Designing a small binder for an Hpt domain

The target is a Chitinophagaceae protein containing an Hpt (histidine phosphotransfer) domain. Its sequence is: MKNLNTHTPPFIVAPARELYDLSMLEEMDDAEYLHEMLAILLREAPKDLKEMKEALLVGNIDLVCQKAHKLKSSAGIIQAEKLVTIVDDIEVMGKNGATFNQLLCFIDNAALEYSCIEKALKIHLPELK

The starting design is a 74-residue minibinder: MRSALREAERALERFFERFARAVKAKRRNGGKISRRALQPLFEFLYHLFDEDESEKGISEDEARRRFDELLDSD

Predicted starting complex, target first:
């Protein structure tokens, strides 16, 4: 409900806190550096997801795992633990011979989770267009 | 491949030098960067520039050793 206590707006705090945590980047105490790293992440992560799915569609499982590994590093700098878990599972499943449908399901879940993170980041830091 | 791959390797090395200088400057000004933060930032930066270790010019382990040397040097 709303606002049972009015202590925090549920929209802003809950989605951001559950999706990512910028405290690791904030340790640099440099807003320009934080924005630069996030801008790079927002540019590269969609490309990694797109390339991962394209790699799966052509049966290049090694490339699927490589893109999952890179995306795991990106998710790690913003402590997006759910996305980290999904892409780690993709990498492990790819190395262990998971089926096309299993990998596709996890890749689509990763893309969905990333889209939630991206939306929340742009609300929290609107200059990140 | 091509000169684009060699340029990516040089960019990675310069980025690591910039990163190491920023960490040292932060420590000199009384700030802290926890060990917990260094590893994910290194991994993000290393993987930013290359998709395949065999084509990056340096391995992740070698890049990590070079980064650690930059942090420890005077």
């Amino acid at each position: 409900m709303k606002n049972l206590n009015t202590h925090t707006p549920p929209f802003i705090v809950a989605p951001a806190r559950e999706l990512y945590d910028l405290s690791m980047l904030e340790e640099m105490d440099d807003a320009e550096y934080l924005h630069e790293m996030l801008a790079i992440l927002l540019r590269e992560a969609p490309k990694d997801l797109k390339e991962m799915k394209e790699a799966l569609l052509v049966g290049n499982i090694d490339l699927v795992c490589q893109k999952a590994h890179k995306l795991k590093s990106s998710a790690g700098i913003i402590q997006a633990e759910k996305l980290v878990t999904i892409v780690d599972d993709i990498e492990v499943m790819g190395k262990n011979g998971a089926t096309f449908n299993q990998l596709l399901c996890f890749i689509d879940n990763a893309a969905l989770e990333y889209s939630c993170i991206e939306k929340a980041l742009k609300i929290h830091l609107p200059e990140l267009k | 491949m091509r000169s684009a791959l060699r340029e990516a390797e040089r960019a990675l090395e310069r980025f690591f030098e910039r990163f190491a200088r920023a960490v040292k400057a932060k420590r000199r000004n009384g700030g802290k960067i926890s060990r917990r933060a260094l590893q994910p930032l290194f991994e993000f930066l290393y993987h930013l520039f290359d998709e395949d270790e065999s084509e990056k010019g340096i391995s992740e382990d070698e890049a990590r050793r070079r980064f650690d040397e930059l942090l420890d040097s005077d």

The target's site is mostly helical. Met24, Met28, Tyr33, Met37, Ile40 and Ile77 provide a hydrophobic surface, accompanied by acidic Glu27, Asp30 and Glu36 and polar Lys70, Ser73 and Ser74. All structures and outcomes here are computed predictions, not laboratory measurements. Each variant changes binder residues in the running best, initially the starting design.

Which is predicted to bind more tightly, the running best or a variant with glutamine in place of Arg18? The running best. Arg18, in the first helix, forms a salt bridge with the target's Glu36. Neutral glutamine cannot supply that charge pairing, which may explain why the variant has no reliable placement.

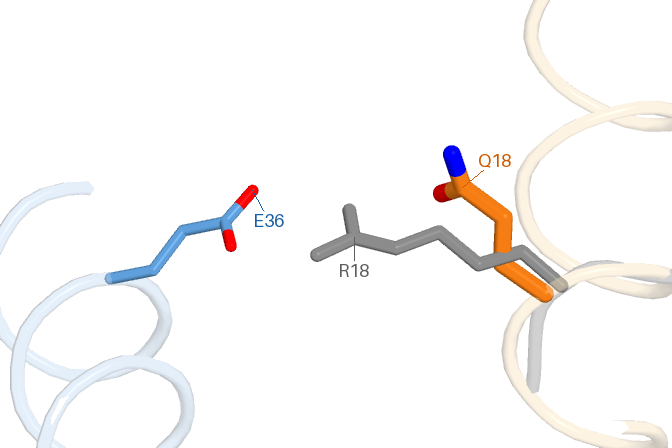
Glutamine in place of Arg18, overlaid on the earlier pose, with the old side chain gray, the new one orange and the target's Glu36 blue. Dashes in these pictures mark polar contacts in a single prediction; the text goes by what most predictions agree on, which may be fewer bonds.

Would leucine in place of Arg36, valine in place of Leu41 and isoleucine in place of His47 help or hurt the modelled interaction? Hurt, badly. In the second helix, Arg36 grazes the target's Met24 and Gln79, Leu41 rests on its Ile77, and His47 on its Lys70. No convincing complex remains. Two new beta-branched residues may strain the helix, but no single change can be blamed.

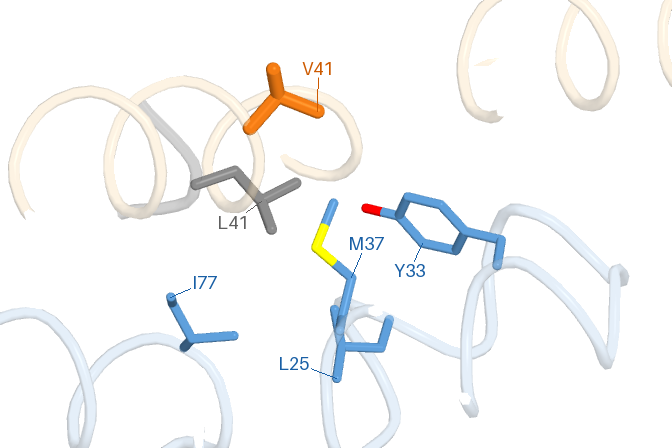
Valine in place of Leu41, with target Leu25, Tyr33, Met37 and Ile77.

True or false: threonine in place of Ser34 costs some predicted binding? False; computed binding is about the same, and serine stays. This loop serine hydrogen-bonds to the target's Glu27 through both backbone and side chain, whereas threonine only brushes it. Those bonds seem dispensable here.

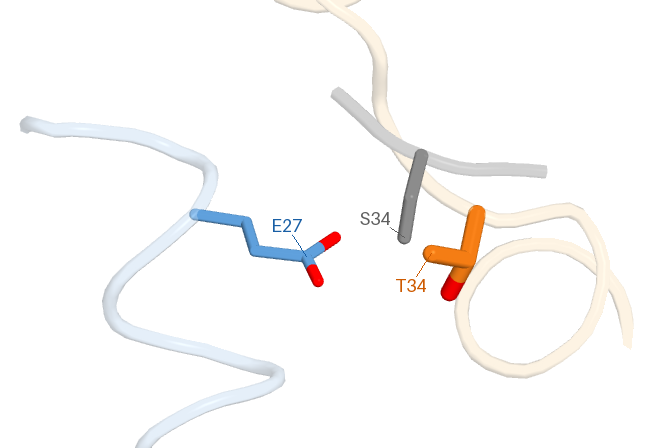
Threonine in place of Ser34, with target Glu27.

Is it true that tyrosine in place of Phe44 impairs modelled recognition? Yes, predicted recognition suffers greatly. From the second helix, Phe44 nestles among the target's Met37, Ile40, Leu41, Ser74 and Ile77. Tyrosine adds only a hydroxyl, yet the variant cannot be placed with confidence, suggesting a snug, largely nonpolar pocket with no room or partner for that group.

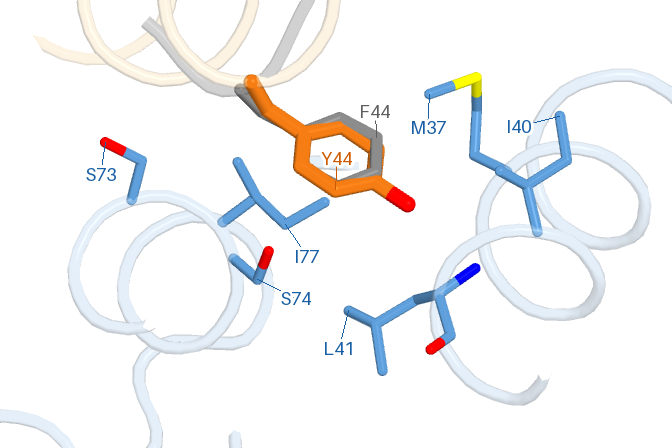
Tyrosine in place of Phe44, with target Met37, Ile40, Leu41, Ser74 and Ile77.

With asparagine in place of Ile33, tyrosine in place of Leu41 and threonine in place of Asp52, is the binder predicted to attach better? No, it is expected to attach less well. Loop residue Ile33 covers the target's Met28, Leu41 meets its Ile77, and third-helix Asp52 skims its Gln66. The variant's pose is uncertain. Making two hydrophobic contacts more polar is a plausible cause, though the effects cannot be separated.

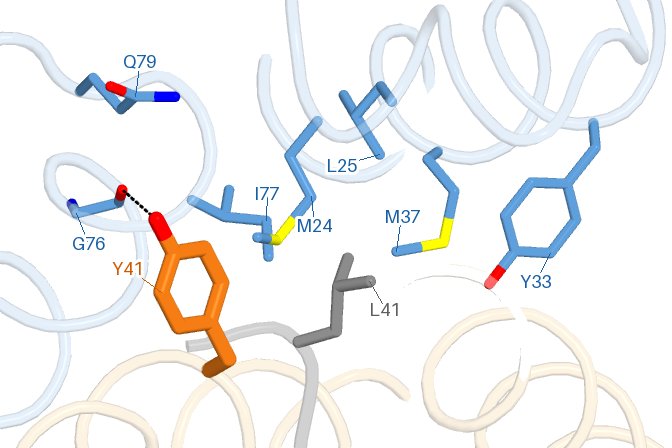
Tyrosine in place of Leu41, with target Met24, Tyr33, Met37 and Ile77.

Compare tryptophan in place of Arg36 with the running best: which is expected to bind more tightly? Neither; the predictions look equivalent. The large ring lies against the target's Met24 and Gln79, which arginine hardly reaches, and the binder's Arg18 gains a salt bridge to target Asp30. The added contact brings no evident benefit, and Arg36 stays.

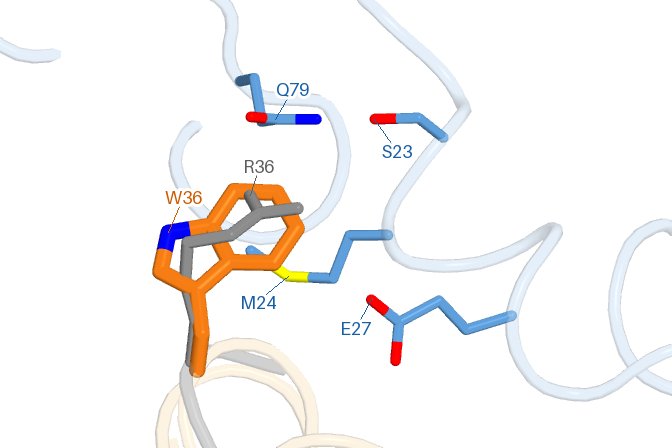
Tryptophan in place of Arg36, with target Met24, Glu27 and Gln79.

Would isoleucine in place of Lys26 help or hurt predicted binding? Neither, really. This first-helix lysine leans on the target's Met28 and hydrogen-bonds to the backbone of its Glu27 and Met28. Isoleucine makes no lasting contact, but the binder shifts: its Arg28 pairs with target Asp30, and its Asn29 bonds to the target's Met28 backbone. These gains may offset the loss. The change is not kept.

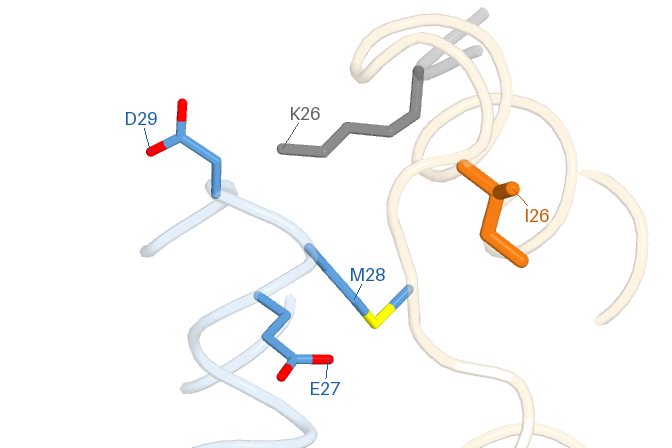
Isoleucine in place of Lys26, with target Glu27, Met28 and Asp29.

True or false: glutamine in place of Leu48 costs some modelled binding? False; predicted binding improves, and this becomes the running best. The second-helix leucine touches the target's Ile40 and Glu44, while glutamine keeps only Ile40. A polar amide may suit the neighborhood of a charged residue better, although the contacts alone do not explain the gain.

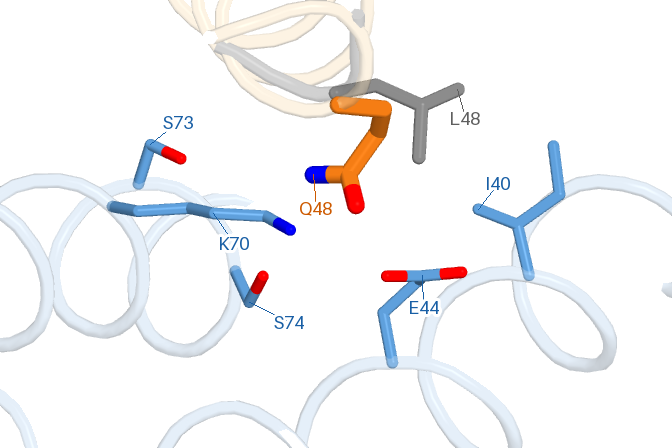
Glutamine in place of Leu48, with target Ile40, Glu44, Lys70 and Ser74.

Is it true that valine in place of Phe19, phenylalanine in place of Leu41 and aspartate in place of Gln48 impair predicted recognition? Yes, severely. First-helix Phe19 contacts the target's Met28 and Tyr33, Leu41 its Met28 and Ile77, and Gln48 its Ile40. The variant finds no dependable pose. Lost aromatic packing, crowding, or an acid near the target's Glu44 could each contribute.

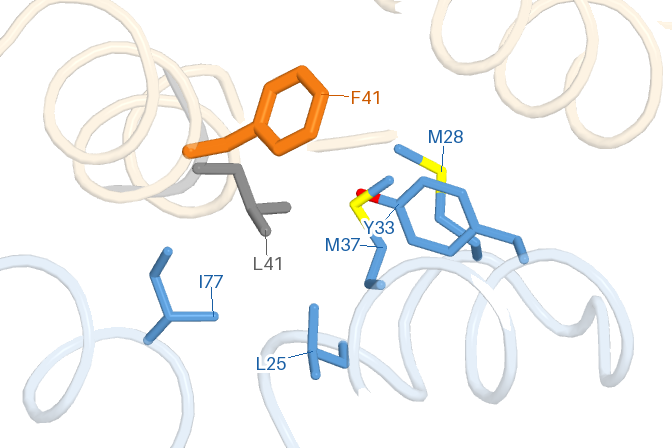
Phenylalanine in place of Leu41, with target Met28, Tyr33, Met37 and Ile77.

Is the binder expected to attach better with isoleucine in place of Leu45? Yes, it is predicted to, and the change is carried forward. Leucine, in the second helix, presses on the target's Met37, whereas isoleucine only grazes its Tyr33 and Met37. Lighter contact might let neighboring side chains settle more comfortably.

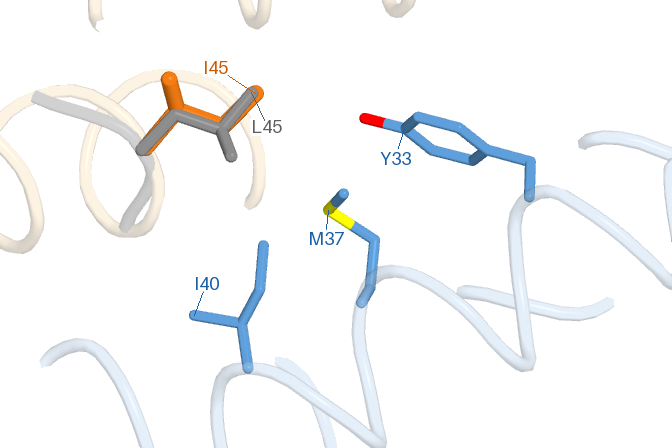
Isoleucine in place of Leu45, with target Tyr33, Met37 and Ile40.

Which is predicted to bind more tightly, the running best or a variant with methionine in place of Arg18, asparagine in place of Lys32 and isoleucine in place of Phe44? The running best, by a wide margin. Arg18 now pairs with the target's Asp30 and Glu36 and lies against its Tyr33, loop residue Lys32 brushes its Glu27, and Phe44 fills the pocket. No trustworthy pose emerges for the variant. This echoes the earlier single changes at 18 and 44, without showing which matters more.

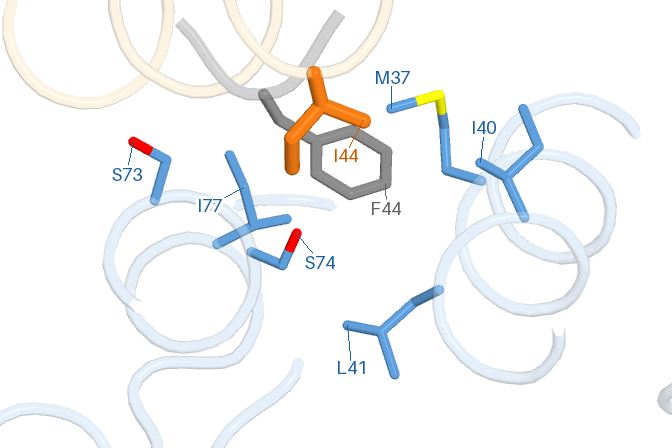
Isoleucine in place of Phe44, with target Met37, Ile40, Leu41, Ser74 and Ile77.

Would valine in place of Ile33, alanine in place of Pro40 and aspartate in place of His47 help or hurt the modelled interaction? Help, greatly, and all three enter the running best. His47 rests against the target's His69 and Lys70; aspartate keeps the Lys70 contact and hydrogen-bonds to target His69 and Ser73. Val33 retains target Met28 but gives up Glu27, and Ala40, like proline, meets target Met24. The new bonds may help, as may a second helix freed of proline, but the credit is shared.

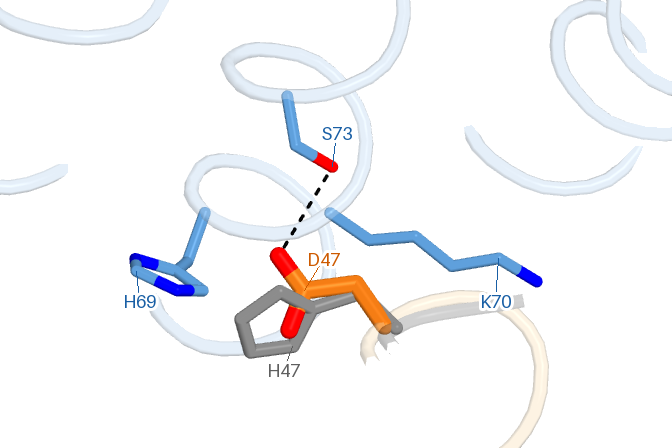
Aspartate in place of His47, with target His69, Lys70 and Ser73.

True or false: glutamate in place of Ser3, alanine in place of Val23 and phenylalanine in place of Ile45 cost some computed binding? True, and the predicted loss is large. In the first helix, position 3 has no stable target contact either way, while Ala23 loses most of valine's contact with target Met28. Phe45 presses on target Met37, where isoleucine only skims Tyr33. Lost packing at 23 or excess bulk at 45 could be responsible.

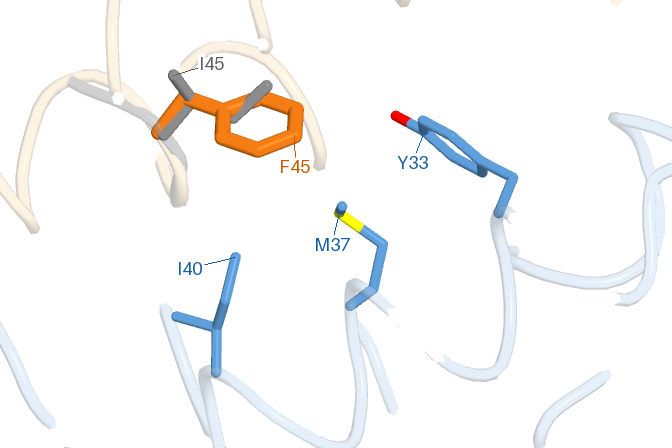
Phenylalanine in place of Ile45, with target Tyr33, Met37 and Ile40.

Is it true that leucine in place of Phe15, arginine in place of Asn29 and serine in place of Asp47 impair modelled recognition? Not true; predicted recognition improves, and all three are kept. In the first helix, Leu15 loosens phenylalanine's contact with target Ile40, while Arg29 hydrogen-bonds to the target's Met28 backbone, where asparagine has no steady partner. Ser47 holds target Lys70 and Ser73 but loses the His69 bond. Arginine's reach may outweigh the losses, though it is not tested alone.

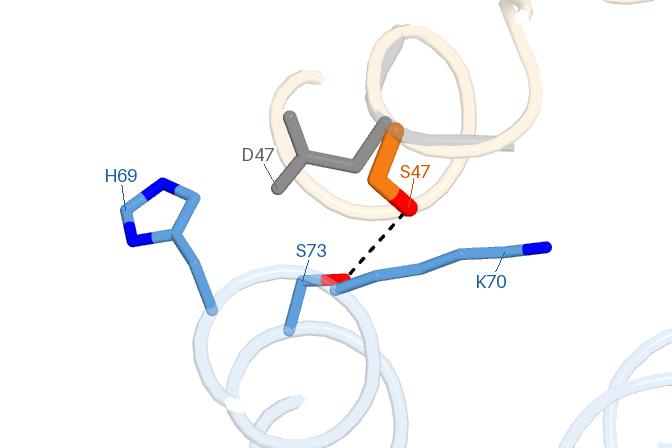
Serine in place of Asp47, with target His69, Lys70 and Ser73.

Is the binder predicted to attach better with only phenylalanine in place of Ile45? No, its computed attachment is far weaker. A glancing contact with target Tyr33 again gives way to packing against Met37, and the binder's Ser47 loses its bond to target Ser73. This change is therefore harmful by itself, perhaps because the ring nudges the helix out of position.

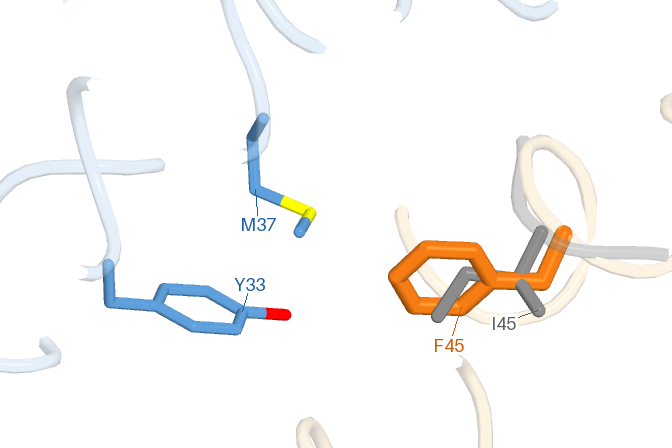
Phenylalanine in place of Ile45, with target Tyr33 and Met37.

Which is predicted to bind more tightly, the running best or a variant with glycine in place of Ala40, alanine in place of Leu41 and histidine in place of Ser47? The running best. Ala40's packing on target Met24 and Leu41's on target Tyr33 and Ile77 dwindle to light touches. Histidine meets the target's His69 and Ser73 without serine's hydrogen bond. Gains elsewhere, including a bond from Gln48 to target Ser74, apparently fail to compensate.

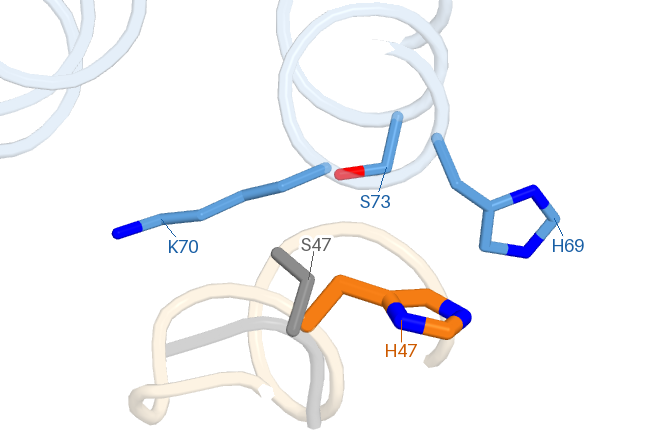
Histidine in place of Ser47, with target His69, Lys70 and Ser73.

The best design overall carries Leu15, Arg29, Val33, Ala40, Ile45, Ser47 and Gln48. Its modelled interface is confident, and it is predicted to bind far better than the start: MRSALREAERALERLFERFARAVKAKRRRGGKVSRRALQALFEFIYSQFDEDESEKGISEDEARRRFDELLDSD

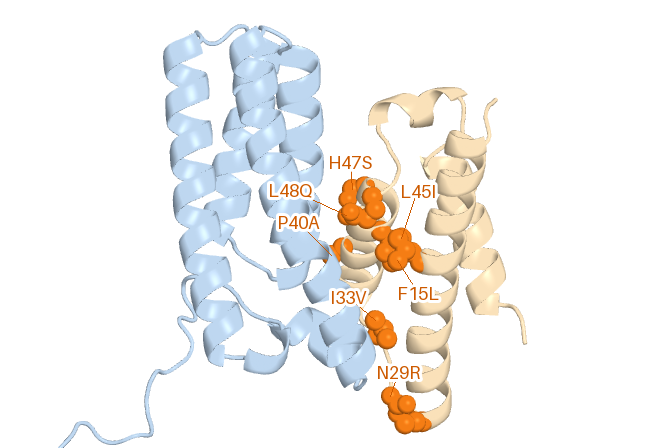
The final complex, with the target pale blue, the binder pale orange and side chains that differ from the start as orange spheres.

The predictions favor a binder with phenylalanine at 44, filling the pocket around the target's Met37, Ile40 and Ile77, and arginine at 18, pairing with its Asp30 and Glu36. The binder's nonpolar Phe19, Val23 and Val33 cover target Met28, Ala40 meets target Met24, and Leu41 meets target Tyr33 and Ile77. Every variant replacing that leucine fares worse, though always with other changes present.

Around this core, the favored designs carry a small hydrogen-bonding residue at 47 and arginine at 29, both supported only in combinations, along with glutamine at 48 and a lightly touching isoleucine at 45. The predictions argue against removing the charge at 18, adding a hydroxyl to or giving up the ring at 44, and placing phenylalanine at 45, where closer contact goes with weaker predicted binding.